# Fitting a nanobody to an acidic and hydrophobic site on a BrnT toxin

The target, a BrnT family toxin from Acidobacteriota, posed a chemical problem: its site mixed hydrophobic side chains with aspartates and glutamates. Covering nonpolar surface is generally favorable, whereas taking water away from a carboxylate is costly unless a polar partner replaces it.

Target sequence: MKFTWDENKARKVKDEHKVEFDKIFDIFEDDFSLDIIDEKHSTPNETRFIIVGLTAEYGLIHLVYTMPSDEEIHFITARKAGKFYVEQYEENIRRT

Starting nanobody: QVQLQESGGGLVQAGESLRLSCAASGGTVIILSMGWFRQAPGKEREFVASINALGKTGYAMDFVKGRFTISRDNSKNTLYLQMNSLKPEDTAVYYCAAARSWRVGRPEEEYDYWGQGTQVTVSS

The predicted pose of the binder on its target:
């Protein structure tokens, strides 16, 4: 499995959201993550995913990604999770 | 649509090994984790092991005591369960399951797709 991104987009995300893509790989190991298919932005040829999960560097992150193959995760954008997703994440913890 | 097909079940004697396989097909890009469950006669279906697309694993503590190993071949979309030192209490129908989530070690209700099951019978 490899992680990829557009470098121009990574710079914009770092500048605008203060999140570095190479510091959030641990988001996929969160046992309480919210995993969502972004149907509005998905196409037949490209499924877009959202994961809301805890990272050591930034706390709770909202990450948008695609999987061009079974061995690649391509990051689109990331930011610290907003209030709505924080509440959904906390509710998910209570249910488990 | 996602389809799961188990294979590799059968009749074996106690102490022998079996390797179960589960082939996934039909839109598998949305499968982020897979797992094995089993159901013995007269019992509820129970979690055995799971693995996500990054190789993180979860095992049921009580009946996997180092005897079972889950693995996944992403290039073939195939899930495996290596079962060593089989005991009569391992007799069950084994089910492959898949989820649209990275989380492992999960209740069966959180799995989105299921195979039909394969019988494993261990005789003394």
């Amino acid at each position: 499995m490899k992680f990829t991104w557009d470098e121009n987009k990574a710079r914009k995300v770092k500048d605008e959201h203060k999140v570095e893509f190479d510091k959030i790989f641990d988001i996929f190991e969160d046992d309480f993550s919210l995993d969502i298919i972004d149907e509005k932005h998905s196409t037949p040829n490209e499924t877009r995913f959202i994961i809301v999960g805890l990272t050591a560097e930034y706390g709770l992150i909202h990450l948008v990604y695609t999987m061009p193959s079974d061995e690649e995760i391509h990051f689109i954008t990331a930011r610290k999770a907003g209030k709505f997703y924080v509440e959904q994440y906390e509710e998910n913890i209570r249910r488990t | 649509q996602v389809q799961l097909q188990e294979s590799g079940g059968g009749l074996v004697q106690a102490g022998e090994s079996l390797r179960l396989s589960c082939a996934a097909s039909g839109g598998t890009v949305i499968i982020l984790s897979m797992g094995w469950f089993r159901q013995a006669p007269g019992k509820e279906r129970e979690f055995v092991a799971s693995i996500n697309a990054l190789g993180k694993t979860g095992y049921a503590m009580d009946f996997v005591k180092g005897r079972f190993t889950i693995s996944r071949d992403n290039s073939k979309n195939t899930l495996y369960l290596q079962m060593n030192s089989l005991k009569p209490e391992d007799t069950a129908v084994y089910y492959c399951a898949a989820a649209r989530s990275w989380r492992v070690g999960r209740p069966e209700e959180e799995y989105d797709y299921w195979g039909q099951g394969t019988q494993v019978t261990v005789s003394s």

Every structure and binding effect described here was computed, and none was measured in an experiment. Residues are numbered sequentially along each chain, without an antibody numbering scheme. Each variant was made from the best design so far, called the template, and compared with it. All mutations were in the nanobody's binding loops, CDR1 to CDR3.

## 1. Arg103 to Tyr

In CDR3, Arg103 lay against the target's Asp31 and Phe32 and hydrogen-bonded to its Asn92. The Tyr variant underperformed badly in silico, and no reliable binding mode emerged. A neutral ring probably suited these acidic surroundings less well than a flexible cation.

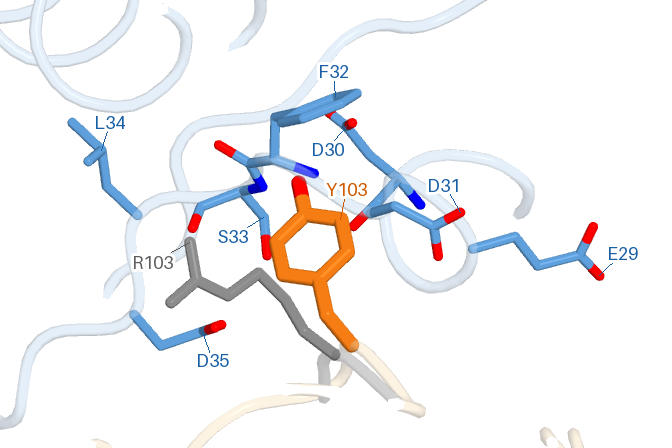
Arg103 to Tyr, overlaid on the earlier pose near target Asp31, Phe32 and Asp35, with the old side chain gray, the new one orange and target residues blue. These views use one predicted model apiece and draw its polar contacts as dashes; the text goes by what most predictions agree on, which may be fewer bonds.

## 2. Arg103 to Trp

The same arginine, with its contacts to target Asp31, Phe32 and Asn92, became Trp. This mutation was expected to reduce affinity sharply. The complex could not be modelled with confidence, suggesting that a larger ring was no substitute for arginine's charge and shape.

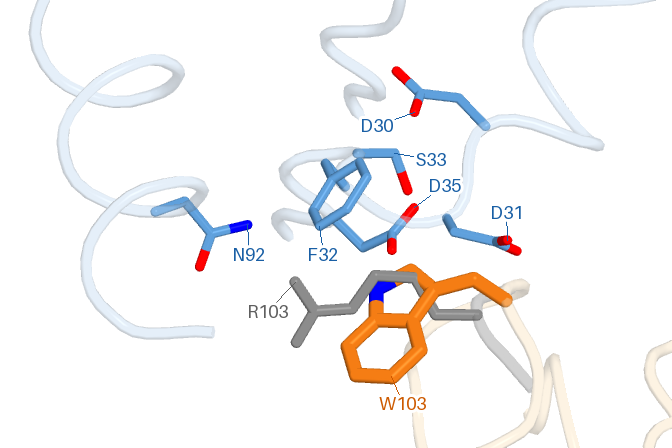
Arg103 to Trp, overlaid on the earlier pose near target Asp31, Phe32 and Asn92.

## 3. Leu32 to Arg and Leu54 to Tyr

Leu32 in CDR1 grazed the target's Phe49, Tyr65 and Met67, while Leu54 in CDR2 rested on its Met1, Phe3 and Phe28. The double variant underperformed by a wide margin in silico. With no dependable pose, either the added charge or the added bulk could have been responsible.

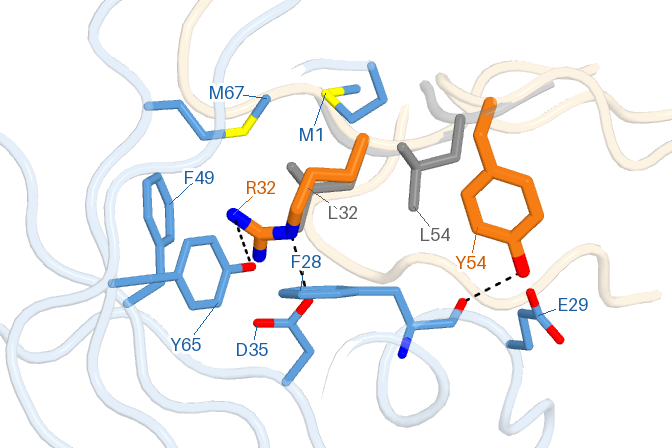
Leu32 to Arg and Leu54 to Tyr, with target Met1, Phe28, Phe49, Tyr65 and Met67.

## 4. Val29 to Ile and Pro107 to Arg

Val29 in CDR1 only brushed target Thr47, Phe49 and Met67, and Pro107 in CDR3 had no lasting contact. The variant outperformed the template in silico and replaced it.

Ile29 packed against target Met67, Arg107 skimmed target Thr96, and the binder's Arg103 gained a salt bridge to target Asp35. Isoleucine's extra carbon may have filled a gap, and arginine may have suited the acidic target, but neither mutation was tested alone.

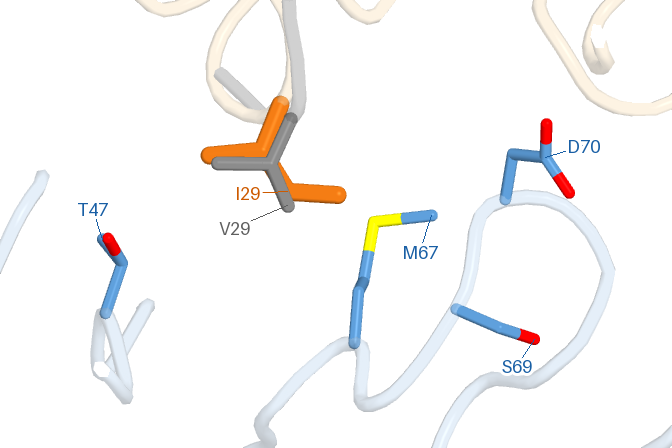
Val29 to Ile, with target Thr47, Met67, Ser69 and Asp70.

## 5. Leu32 to Phe

Leu32, now in slight contact with target Tyr65 and Met67, became Phe. A large loss of affinity was expected, and the variant had no credible placement. The leucine's light contact evidently did not guarantee room for a ring.

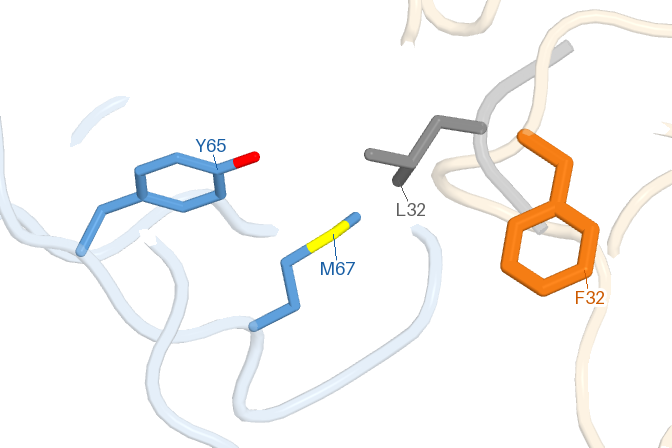
Leu32 to Phe, overlaid on the earlier pose beside target Tyr65 and Met67.

## 6. Leu32 to Tyr

Tyr was next to replace Leu32 at the edge of target Tyr65 and Met67. It fell far short of the template in silico, again without a trustworthy pose. Since the two aromatics fared alike, their shared bulk was a likelier cause than the hydroxyl.

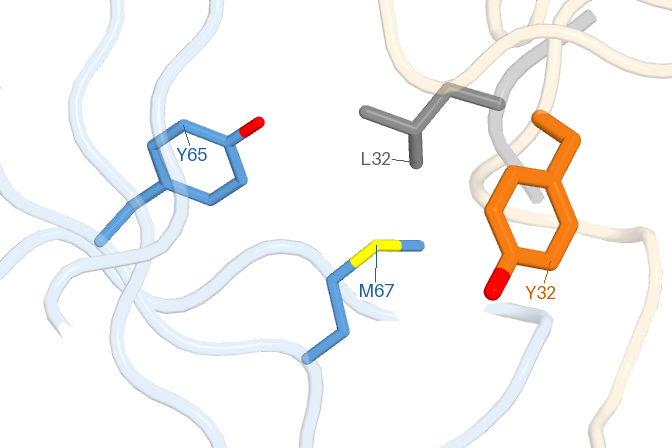
Leu32 to Tyr, overlaid on the earlier pose beside target Tyr65 and Met67.

## 7. Ile30 to Gly

Ile30 in CDR1 packed against Ile37 and Phe49 on the target's strands. Changing it to Gly was expected to reduce affinity greatly, and left the docking uncertain. Removing the side chain presumably sacrificed hydrophobic packing and may also have loosened the loop.

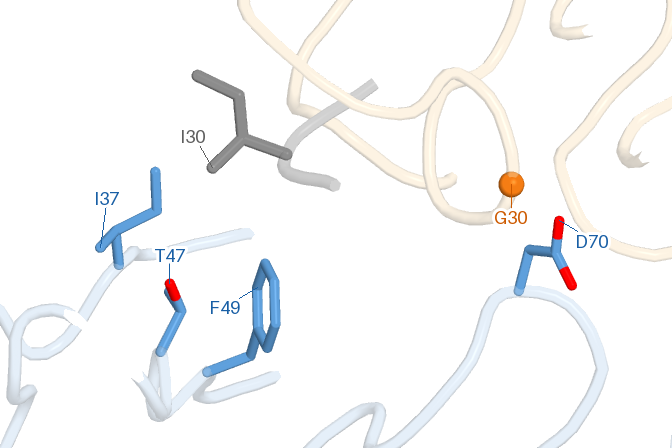
Ile30 to Gly, overlaid on the earlier pose near target Ile37 and Phe49.

## 8. Leu32 to Arg and Arg107 to Glu

Both original residues touched the target lightly, Leu32 at Tyr65 and Met67 and Arg107 at Thr96. In silico, the variant underperformed severely and had no well-defined pose. Arg32 had now appeared in two large losses, although placing Glu107 near an acidic target could also have contributed.

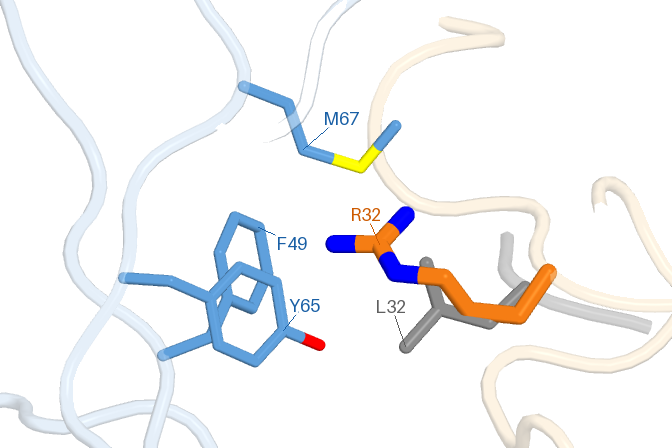
Leu32 to Arg, with target Phe49, Tyr65 and Met67.

## 9. Ala53 to Lys

Ala53 in CDR2 scarcely reached the target's Met1. The Lys variant was expected to enhance affinity substantially and became the template.

Lys53 formed a salt bridge with target Asp70. Elsewhere, the binder's Ile29 gained packing against target Ser69 and Asp70, and its Lys56 against target Glu29. The long, positive side chain likely helped by reaching a carboxylate that alanine could not engage, with the neighboring contacts settling around it.

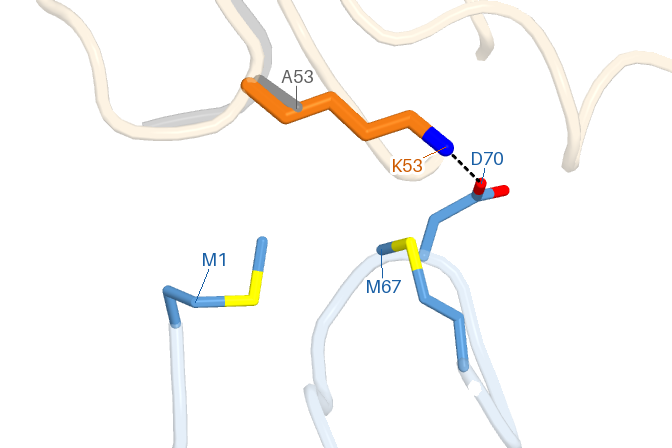
Ala53 to Lys, with target Met1, Met67 and Asp70.

## 10. Glu109 to Ser

Glu109 in CDR3 made no persistent contact with the target. The Ser variant performed about as well as the template in silico and was not carried forward. Ser109 also stayed clear, although the binder's Arg103 lost its packing against target Ser33. This charge was probably too remote to matter much.

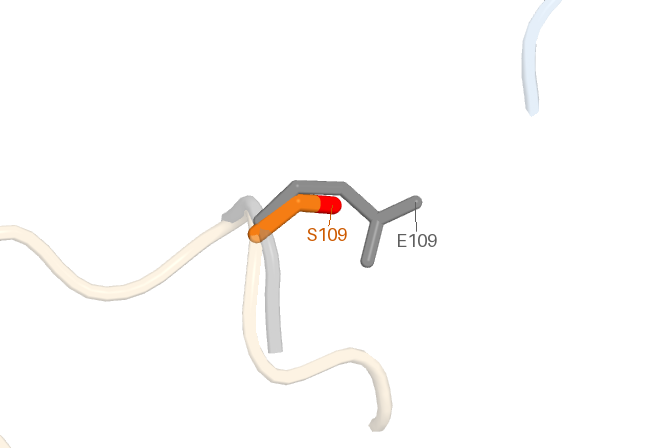
Glu109 to Ser, with no target residue close enough to be drawn.

## 11. Leu54 to Arg

Leu54 covered the nonpolar patch of target Met1, Phe3 and Phe28. With Arg there, the variant underperformed in silico.

Arg54 kept Met1 and formed a salt bridge with target Glu29, but lost both phenylalanines. The binder's Asn74 gained a hydrogen bond to target Glu71, and its Trp102 gained packing on target Met1 while losing Ile51. Binder Ile29 and Lys56 also shed contacts. The new ion pair apparently did not repay the lost packing.

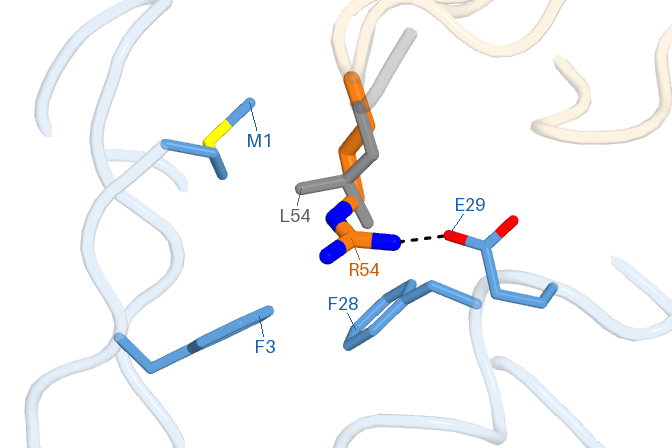
Leu54 to Arg, with target Met1, Phe3, Phe28 and Glu29.

## 12. Leu54 to Phe and Arg103 to Lys

Leu54 sat on target Met1, Phe3 and Phe28. Arg103 lay along target Asp31, Phe32 and Ser33, bonding to the Ser33 backbone and forming a salt bridge with Asp35. Together the mutations were expected to reduce affinity steeply, and no convincing complex was obtained. Lysine kept the charge but lacked arginine's broad array of hydrogen-bond donors, while Phe may have crowded its patch. Their effects could not be separated.

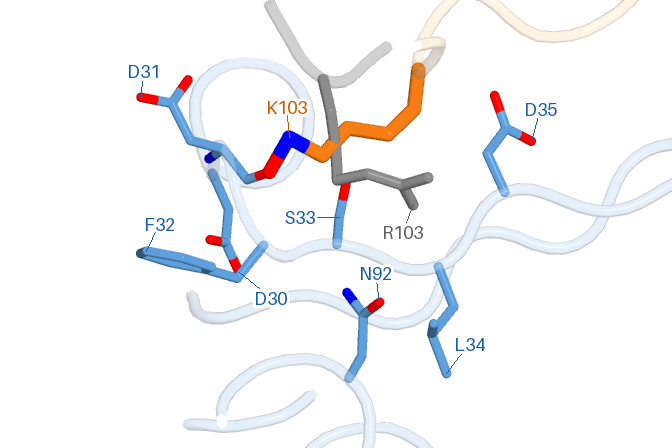
Arg103 to Lys, with target Asp31, Phe32, Ser33 and Asp35.

## 13. Lys53 to Asn and Trp102 to Val

Lys53 paired with target Asp70. Trp102 in CDR3 nestled among target Phe28, Ile51, Met67 and Ile73, hydrogen-bonding to Tyr65 and, through its backbone, to Asp35. The variant underperformed drastically in silico, with no reliable pose. Losing either the salt bridge or the large indole could have explained this.

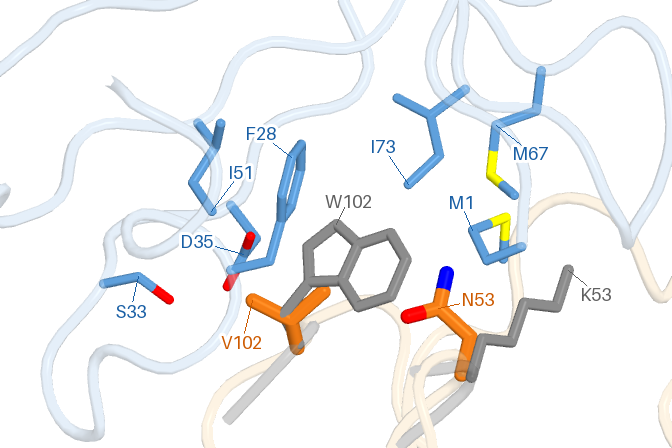
Lys53 to Asn and Trp102 to Val, overlaid on the earlier pose with target Phe28, Ile51, Met67 and Ile73.

## 14. Arg100 to Thr and Arg107 to Phe

These CDR3 arginines made glancing contacts, Arg100 with target Asp35 and Ile37 and Arg107 with target Arg95. The pair of mutations was expected to reduce affinity.

Thr100 packed on Ile37, but Phe107 found no steady partner. The binder's Leu54, Lys56 and Trp102 lost packing against target Phe3, Glu29 and Ile51, respectively. Removing two positive charges may have weakened attraction to the acidic site.

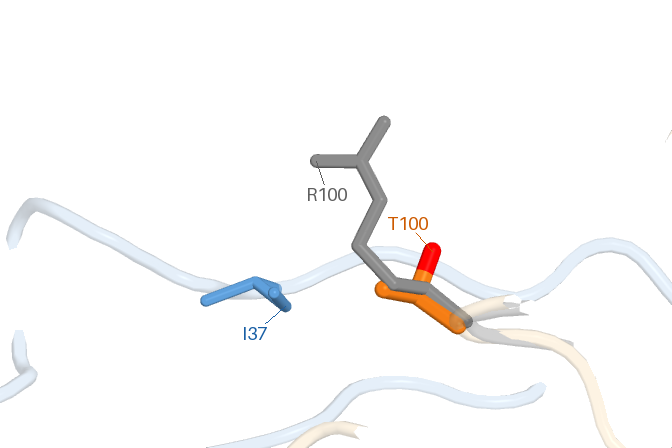
Arg100 to Thr, with target Ile37.

## 15. Ile30 to Phe

Ile30, seated on target Ile37 and Phe49, became Phe. In silico this variant underperformed the template heavily.

The pose shifted, leaving Phe30 without a stable contact. Binder Ile29 came away from target Ser69 and Asp70, and binder Arg103 lost its salt bridge to Asp35. Taken with the Gly result, this suggested a need for a side chain of about isoleucine's size and shape.

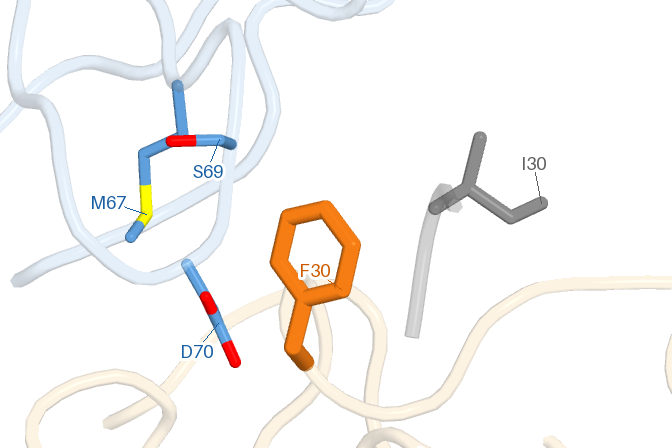
Ile30 to Phe, with the old binder overlaid on the new pose near target Met67, Ser69 and Asp70.

## 16. Leu54 to Ile

Leu54, still against target Met1, Phe3 and Phe28, was exchanged for its isomer. The mutation was expected to enhance affinity, and this variant became the template.

Ile54 kept Met1 and Phe28 and traded Phe3 for target Glu29, while the binder's Lys53 gained packing against target Asp70. Branching nearer the backbone may have seated CDR2 more snugly while keeping the contact nonpolar.

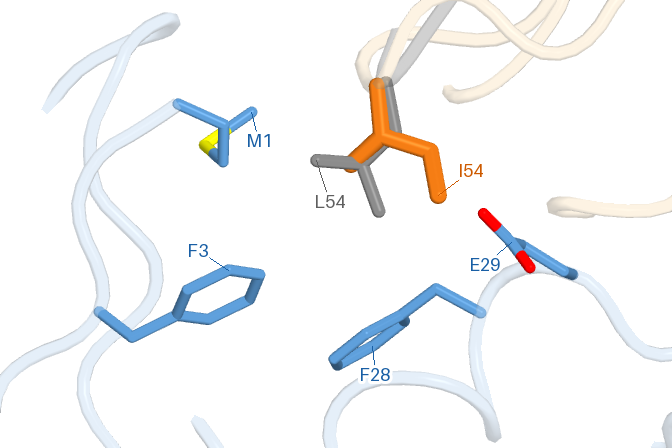
Leu54 to Ile, with target Met1, Phe3, Phe28 and Glu29.

## 17. Arg100 to Met and Val104 to Asp

In CDR3, Arg100 grazed target Asp35 and Ile37, and Val104 grazed target Asp31. The variant underperformed in silico.

Met100 kept the same faint contacts, Asp104 sat close to the like-charged Asp31, and binder Lys56 lost its hydrogen bond to the backbone of target Glu29. Repulsion was a plausible cause, though the loss of arginine's charge could have shared the blame.

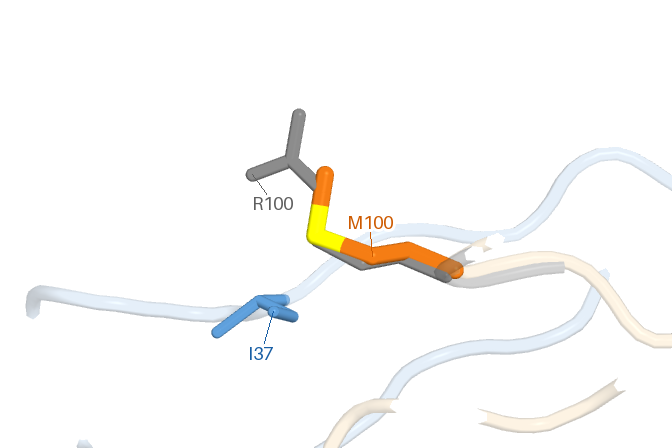
Arg100 to Met, with target Ile37.

## 18. Leu32 to Lys and Arg107 to Pro

Leu32 lightly touched target Tyr65 and Met67, as Arg107 did target Arg95 and Thr96. This combination was expected to reduce affinity by a large amount.

Lys32 formed a salt bridge with target Asp35, and Pro107 made no regular contact. Binder Arg103 lost its bonds to Asp35 and the Ser33 backbone, and binder Ile30 lost target Ile37. New hydrogen bonds, from binder Ser75 to target Glu71 and from Arg103 to the target's Asp31 backbone, apparently did not compensate. Lysine may have competed with Arg103 for Asp35, although the proline's share was unknown.

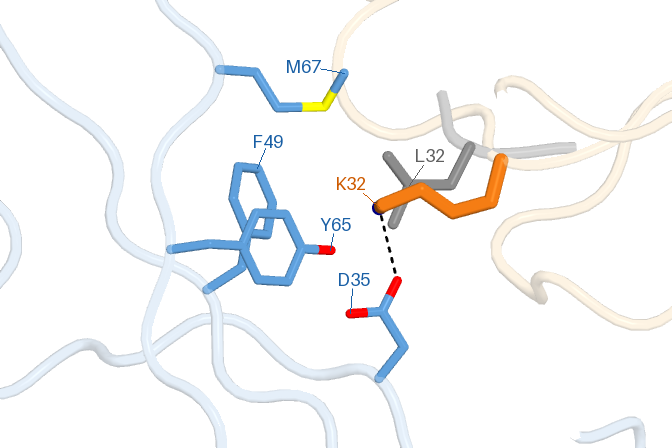
Leu32 to Lys, with target Asp35, Phe49, Tyr65 and Met67.

## The overall best design

Variant 16 was the best, carrying Val29 to Ile, Ala53 to Lys, Leu54 to Ile and Pro107 to Arg. It far outperformed the starting nanobody in silico, and its interface was predicted with confidence.

Final sequence: QVQLQESGGGLVQAGESLRLSCAASGGTIIILSMGWFRQAPGKEREFVASINKIGKTGYAMDFVKGRFTISRDNSKNTLYLQMNSLKPEDTAVYYCAAARSWRVGRREEEYDYWGQGTQVTVSS

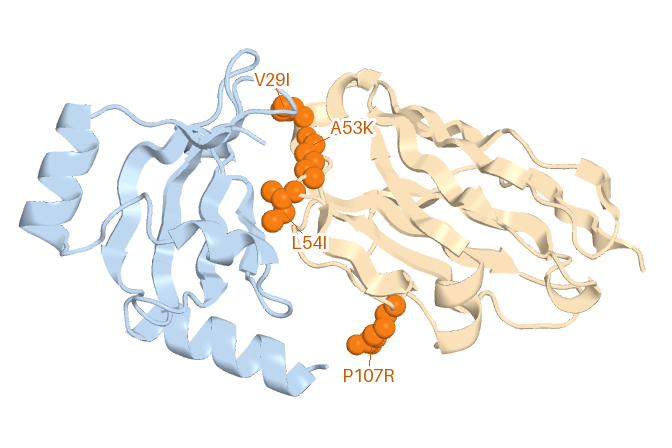
The whole final complex, with the target pale blue, the binder pale orange and side chains that differ from the start as orange spheres.

## What this target wants from a binder

The predictions favored closely fitted nonpolar side chains on the hydrophobic patches. Binder Ile29 lay on target Met67, Ile30 on Ile37 and Phe49, and Ile54 on Met1 and Phe28. Binder Trp102 packed among target Phe28, Ile51 and Ile73 and hydrogen-bonded to Tyr65. Leucine remained preferred at binder position 32 despite its slight contact, since every variant with an aromatic or charged replacement fared far worse.

For the target's carboxylates, the predictions favored long cations: binder Lys53 for Asp70, Lys56 for Asp31 and Arg103 for Asp35. Binder Ser101 also hydrogen-bonded to Asp35, and the framework's Asn77 to Asp70.

The models argued against rings at binder positions 30, 32 and 103, and against stripping the side chain from position 30. Less firmly, because the mutations came in pairs, they disfavored shrinking Trp102, removing CDR3 arginines or placing an acid beside target Asp31. New salt bridges were best avoided where they came at the expense of existing packing or another ion pair.